# Refining a minibinder against a Clavibacter C40 peptidase

The target is a C40 family peptidase from Clavibacter, possibly one domain of the full protein.

Target sequence: PQQPAPSRPAPAPAPAPAPAPSGNAAQVAIAFAKSQLGEPYQLGGAGPSQWDCSGLVMMAYRAAGIDVGSHSVSSQYNRMQAQGRLVPFSQRQAGDIIFWNSGGGFYHDAISLGGDTIIAAPKPGDVVKIQGLWGGSDLMPYVGRPG

Starting design: QEEFDPKERLYQLFPYVSHDPELAGKLTKEEFERILKYAEENPEKVAEALRQLSGILNKMTPEDIVRLLREIAKSPEKILEIVRKLRERGFRLR

Predicted starting complex, target first:
């Protein structure tokens, strides 16, 4: 992957985010997902110590007080669609939910960290990790923006 | 109305193995569609089989997962028998 070396910004600015409806939710969800780094993937897992893709997304946003759908990629996509929260993929931001679909079957999702970086529970035998975006034509042309 | 959606869980396995460069093309779309059709017709049985597989999958190589899916595709009605044998005797699909 061609991720640039992270340039470390100055320590987070002094102002802690106020409780805000949408921006804070993404930050809380990302923080939750990062606290699970290294925990094993398990098909059907939704924590506390094993995860699949949609279980991680569901629980990360639940920690932020947002119900993004049930423990299912398609449920999460459909809920974003029903709420009018799908945003073109080219406009994705940190916190957005990225979706994969092949042949009409949703099979993966992840939380964007901005650009081409994601945090996900990727597959059996792996762990919750930060990784480069993959998927090519399987990537849905819309991301979900829960808040 | 199942709490565990067997079709989606099967999709989670198929793209994983089909995107692996060593496994690309080893499970055909026709084979996978046979498993999906069976899951639509027998969702509780397939969901149970996938629950029994859930902890085992982390210990299987991607090639073992493809062999399992191919065995299931040959006789999807035997899915519980196939999974039970895998759990009891280790992975020996022939």
């Amino acid at each position: 992957p061609q991720q640039p070396a992270p340039s470390r910004p100055a320590p987070a600015p002094a102002p802690a985010p106020a409780p805000a409806p949408s921006g804070n939710a993404a930050q809380v969800a990302i923080a939750f997902a990062k606290s699970q780094l290294g925990e094993p993937y398990q098909l059907g897992g939704a924590g506390p110590s094993q995860w699949d893709c949609s279980g991680l997304v569901m629980m990360a946003y639940r920690a932020a007080g947002i119900d993004v759908g049930s423990h299912s990629v398609s449920s999460q996509y459909n809920r974003m669609q029903a709420q009018g929260r799908l945003v073109p993929f080219s406009q994705r931001q940190a916190g957005d939910i990225i979706f994969w679909n092949s042949g009409g079957g949703f099979y993966h999702d992840a939380i964007s960290l901005g650009g081409d970086t994601i945090i996900a529970a990727p597959k059996p035998g792996d762990v919750v990790k930060i990784q480069g975006l993959w998927g090519g034509s399987d990537l849905m042309p819309y991301v979900g923006r829960p808040g | 109305q199942e709490e565990f959606d067997p079709k989606e869980r099967l999709y989670q396995l198929f793209p994983y193995v089909s995107h692996d460069p060593e496994l690309a093309g080893k499970l055909t779309k026709e084979e996978f569609e046979r498993i999906l059709k069976y899951a639509e017709e027998n969702p509780e049985k397939v969901a149970e089989a996938l629950r029994q597989l859930s902890g085992i999958l982390n210990k299987m190589t991607p090639e073992d997962i493809v062999r399992l899916l191919r065995e299931i595709a040959k006789s999807p009605e035997k899915i519980l028998e196939i999974v039970r044998k895998l759990r009891e005797r280790g992975f020996r699909l022939r």

This 94-residue minibinder sits on the target mainly through helix 1. Its E8 hydrogen-bonds to target S72 and S74, R9 forms a salt bridge with target D52, and Y11, Q12, P15, Y16 and H19 add packing. From helix 3, binder S54, L57 and N58 reach the target loops around L43 and P124.

Every structure and binding outcome here is computed from a predicted interface, not measured. Each round changes the parent sequence, meaning the best design so far, and replacements always refer to the binder.

## Round 1: E8K, R9I, P15V

Consider E8K, R9I and P15V. Relative to the parent sequence, predicted affinity is sharply lowered, and no reliable pose emerges. Isoleucine cannot reproduce the R9 salt bridge to target D52, while lysine reverses the charge beside target S72 and S74. Either could matter, as could disturbing P15 against target Y107.

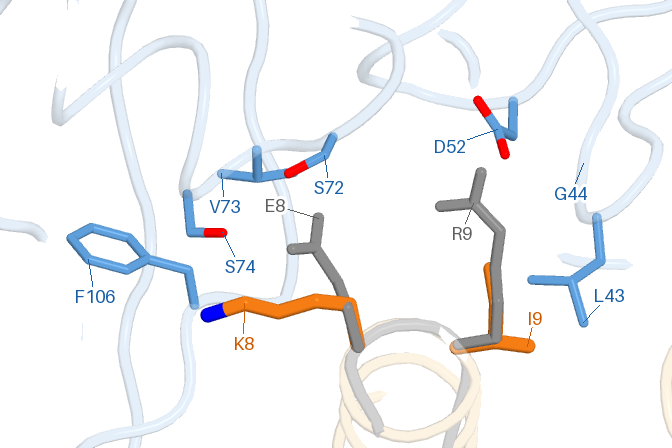
E8K and R9I, laid onto the parent pose near target D52, S72 and S74, with old side chains gray, new ones orange and target residues blue. Only one of the repeated predictions is pictured each time, with dashes for its possible hydrogen bonds; the text goes by what most predictions agree on, which may be fewer bonds.

## Round 2: R9T, Y16D

In the presence of R9T and Y16D, modelled binding appears greatly diminished, with no dependable placement. Threonine is short and neutral, a poor partner for target D52, and aspartate removes the ring that lay against target K123. Their separate costs are unknown.

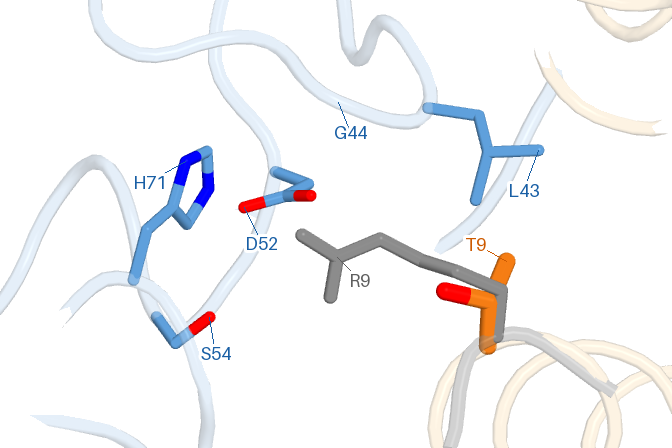
R9T beside target L43, D52 and H71.

## Round 3: E8Q, R9K

The E8Q, R9K variant, modelled in complex with the target, is seemingly a stronger binder and becomes the parent sequence. K9 keeps the salt bridge to target D52 and adds a hydrogen bond to target S54. Q8 still packs against target S72 and V73, but trades the earlier hydrogen bonds for one to the target F106 backbone. Binder Q12 also gains contacts with target Y41 and C53. Retaining the positive charge plausibly helps, though neither replacement can claim the gain alone.

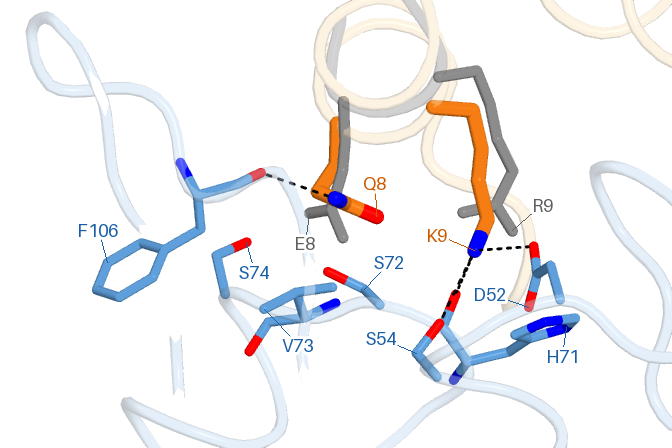
E8Q and R9K among target D52, S54, S72 and F106.

## Round 4: F4Y, D5K, S54Q

Predicted binding, given F4Y, D5K and S54Q, drops steeply, leaving the pose uncertain. In the parent, loop residue F4 rests on target G44, D5 grazes target S72, and binder S54 hydrogen-bonds to target Q42. Larger side chains may crowd these sites, and D5K also reverses a charge.

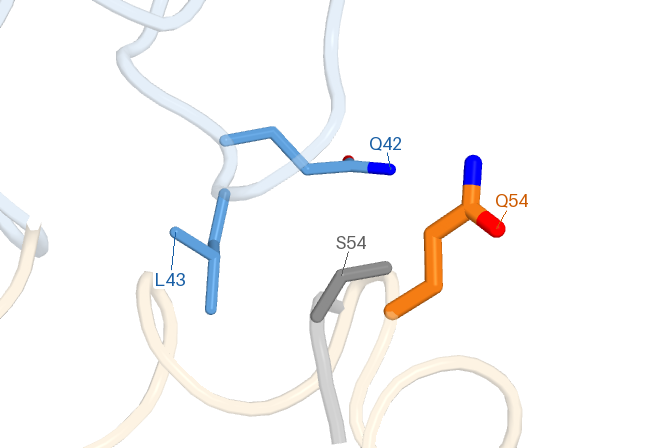
Binder S54Q next to target Q42 and L43.

## Round 5: E3D, D5V, L13A

Consider E3D, D5V and L13A. Expected affinity falls far below the parent's, with no trustworthy pose. The two loop residues had little contact, whereas L13 in helix 1 lay against target L43 and P124. Lost hydrophobic packing is therefore a reasonable suspect.

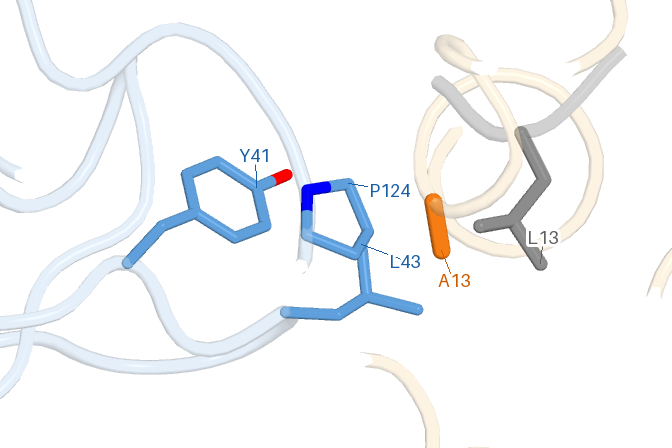
L13A, laid onto the parent pose near target Y41, L43 and P124.

## Round 6: K9Y, N58D

With K9Y and N58D present, computed binding appears much diminished, and the binder finds no convincing position. Tyrosine cannot form the salt bridge with target D52. Aspartate lacks the amide hydrogens that N58 may donate to the target Y41 backbone.

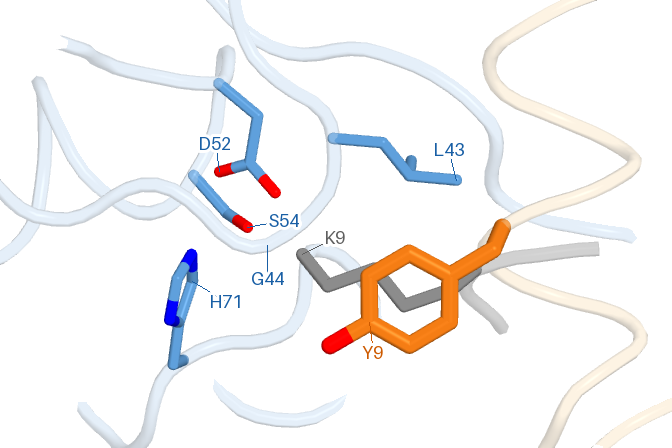
K9Y near target D52, S54 and H71.

## Round 7: Q12N, G55Y, N58I

The modelled Q12N, G55Y, N58I variant is seemingly a far weaker binder, without a credible pose. Q12 hydrogen-bonded to target Y41 and D52, which the shorter asparagine may fail to reach. In helix 3, tyrosine adds bulk near target Q42, and isoleucine removes the polar side chain facing the target Y41 backbone.

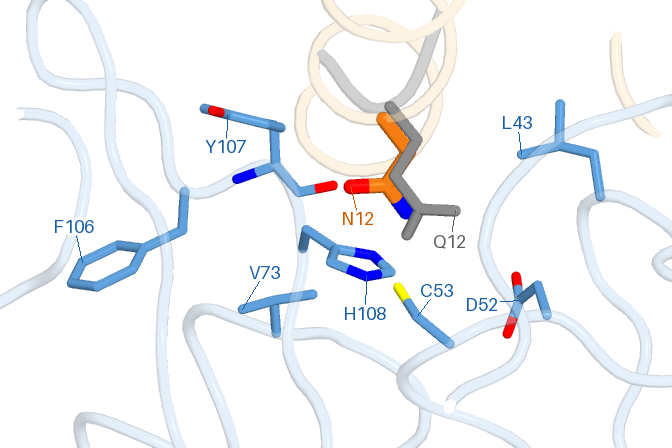
Q12N, laid onto the parent pose near target L43, D52, C53 and Y107.

## Round 8: E2Y

Given E2Y, predicted binding rises, and the replacement is carried forward. Neither glutamate nor tyrosine at this loop position holds a steady target contact here. Binder S54 gains packing against target L43, but the contacts do not clearly explain the improvement.

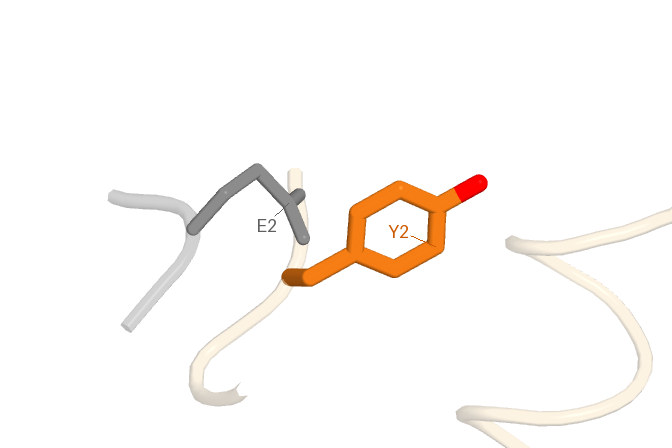
E2Y, with no target residue close enough to be drawn.

## Round 9: K9Y, N58D

Consider K9Y and N58D again, now alongside Y2. Predicted affinity is again sharply lowered and the pose unresolved. In this parent, K9 pairs with target D52, while N58 hydrogen-bonds to the backbones of target Y41 and G125. Y2 apparently cannot compensate for changing both.

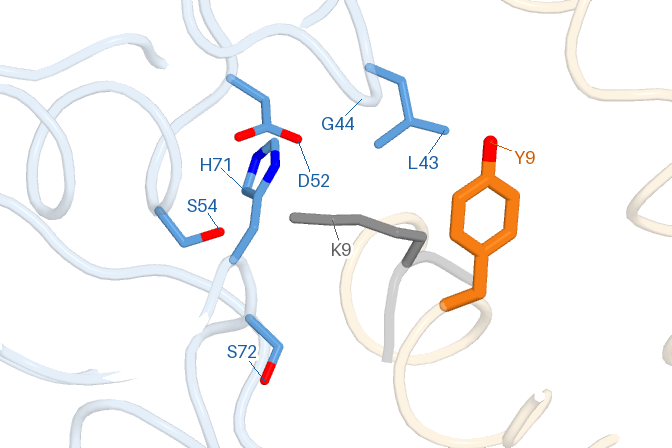
K9Y among target D52, S54, H71 and S72.

## Round 10: K7A, P15G, K29R

In the presence of K7A, P15G and K29R, modelled binding appears enhanced, and all three enter the parent sequence. Position 7 has no lasting contact before or after, R29 in helix 2 only brushes target G103, and G15 gives up most of proline's packing on target Y107. Meanwhile, binder L13 gains packing on target L43, and H19 on target W134. Removing a proline may let helix 1 settle better, but that is an untested inference.

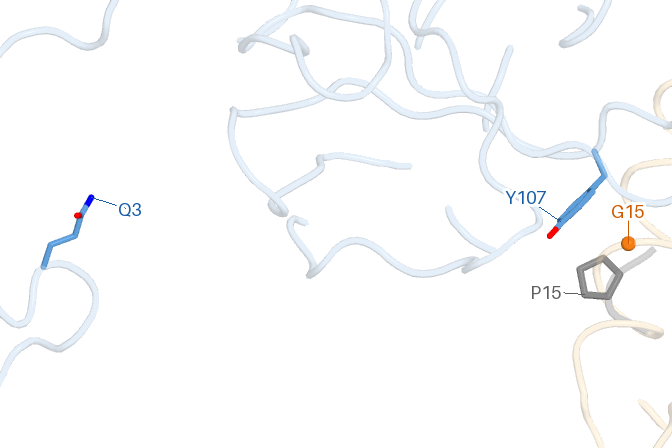
P15G near target Q3 and Y107.

## Round 11: L50M, L57H

Modelled with the target, the L50M, L57H variant looks a much weaker binder and has no reliable pose. Both positions lie in helix 3, where L50 only grazed target L43 but L57 packed against target L43 and P124. A polar histidine probably suits that hydrophobic patch poorly.

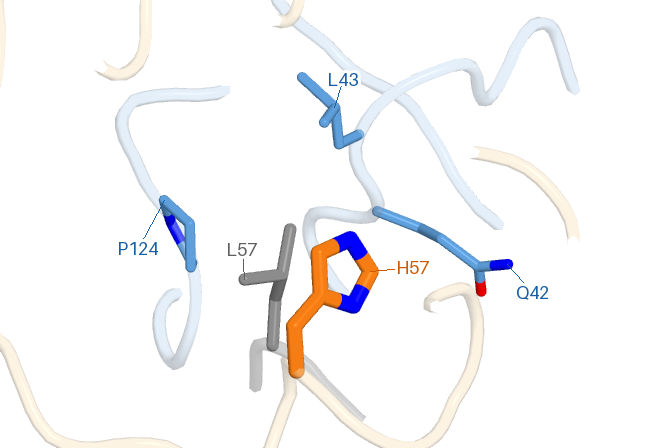
L57H, laid onto the parent pose near target Q42, L43 and P124.

## Round 12: Q8V, G15W, Y16V

Computed binding, given Q8V, G15W and Y16V, drops heavily, and the placement becomes uncertain. Valine at position 8 offers no side-chain hydrogen bond to the target V73 or F106 backbone. Tryptophan may crowd target Y107, while V16 has less surface than tyrosine to lay against target K123 and P124.

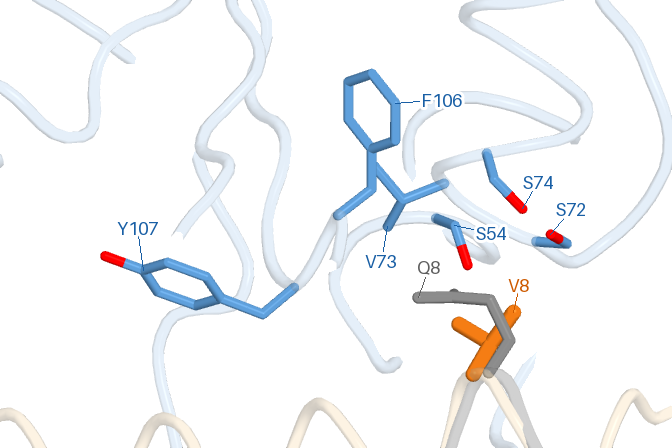
Q8V, laid onto the parent pose near target S72, V73 and F106.

## Round 13: F4L, Q12G

Consider F4L and Q12G. Predicted affinity is greatly lowered, and the binder shifts to a different pose. Position 4 leaves target G44 and H71 for faint contacts around target Y107 and D138. G12 only skims target Y107, losing glutamine's hydrogen bonds to target Y41 and D52. One or both original side chains probably help hold the orientation.

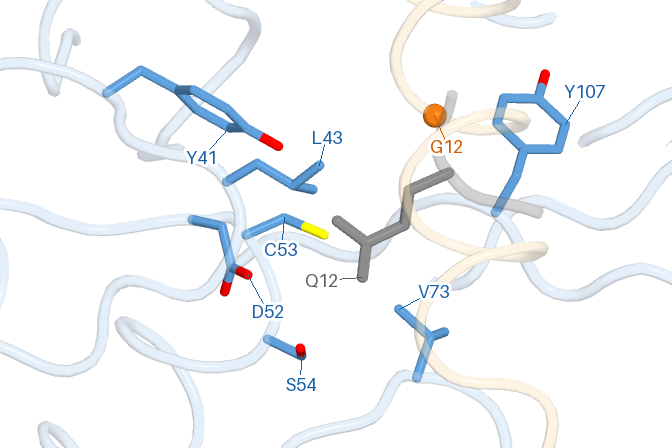
Q12G near target Y41, L43, D52 and Y107.

## Round 14: Q8S, S54A

With Q8S and S54A, expected binding appears enhanced, and both are kept. S8 retains only packing on target S72, and A54 packs on target Q42 without serine's hydrogen bond. The lost hydrogen bonds thus seem dispensable. K9 gains contacts with target G44 and the H71 backbone, so smaller side chains may permit a closer fit.

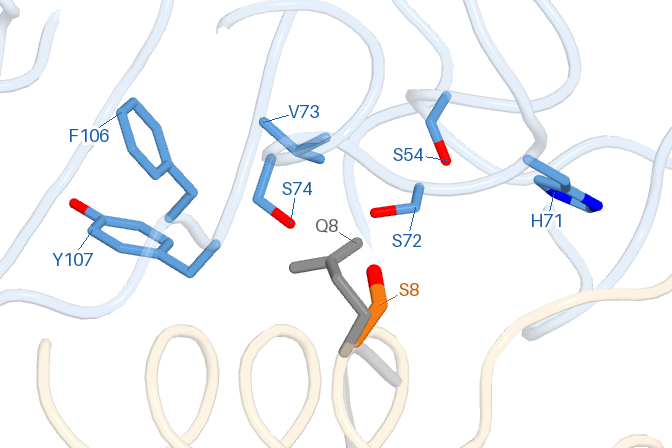
Q8S beside target H71, S72, V73 and F106.

## Round 15: L13I, Y16S, A54G

The L13I, Y16S, A54G variant is modelled as a far weaker binder. I13 still packs on target L43, but S16 scarcely reaches target K123 and P124, and G54 nearly loses target Q42. Binder F4, K9 and Q12 also shed packing, although Y11 and R29 gain some. This trimming may remove too much supporting surface.

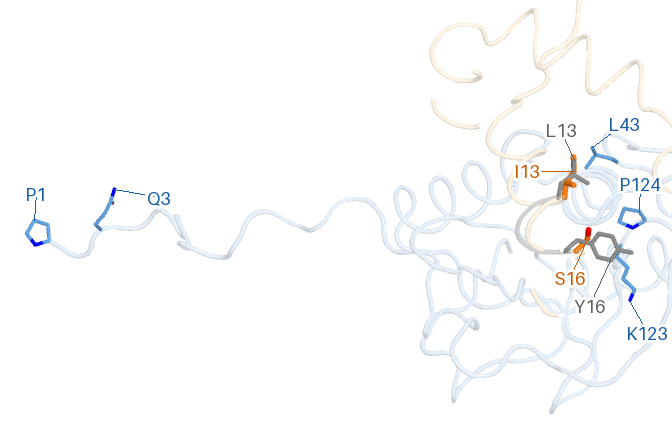
Y16S and L13I near target L43, K123 and P124.

## Round 16: E3P, F4M, N58E

Given E3P, F4M and N58E, predicted binding drops. P3 loses a faint contact with target H71, and M4 only grazes target G44, where phenylalanine packed on both. E58 packs against target Y41, Q42 and P124, but exchanges asparagine's backbone hydrogen bonds to target Y41 and G125 for one to target L43. The new contacts apparently do not offset the combined losses.

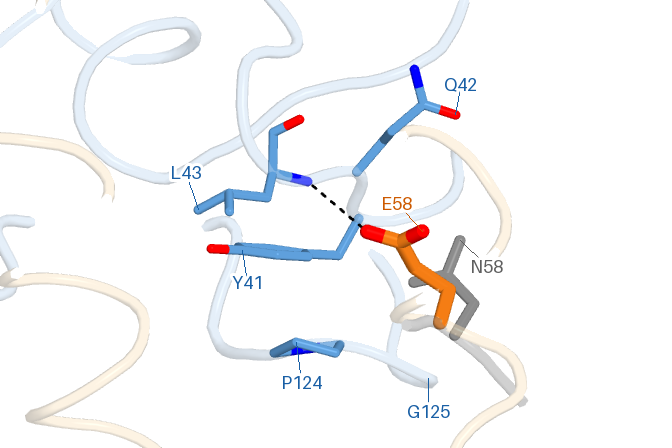
N58E among target Y41, Q42, L43, P124 and G125.

## What this target wants

The best design comes from round 14 and carries E2Y, K7A, E8S, R9K, P15G, K29R and S54A. It is predicted to bind far better than the start, with a confidently modelled interface.

Final design: QYEFDPASKLYQLFGYVSHDPELAGKLTREEFERILKYAEENPEKVAEALRQLAGILNKMTPEDIVRLLREIAKSPEKILEIVRKLRERGFRLR

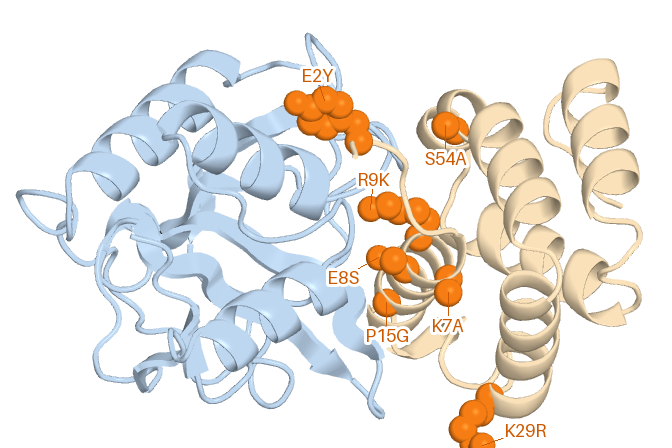
The final complex, with the target pale blue, the binder pale orange and side chains that differ from the start as orange spheres.

Most replacements came in groups, so preferences at single positions remain inferences. The predictions favor a long, positive side chain at binder position 9 and glutamine at 12, both engaging target D52. They favor leucines at 13 and 57 against target L43, phenylalanine at 4 against target G44 and H71, and tyrosine at 16 against target K123 and P124. Asparagine at 58 suits the backbones of target Y41 and G125.

Tyrosine is favored at position 2, and in the final model it packs on target M58 and M59 and hydrogen-bonds to target R62. Binder Y11 and H19, never varied, complete the helix 1 surface.

Small side chains serve at binder positions 8, 15 and 54, although glycine at 54 may be too small. The predictions argue against removing the charge at 9, shortening 12 or 16, making 57 polar, putting an acid at 58, or adding bulk at 15, 54 or 55.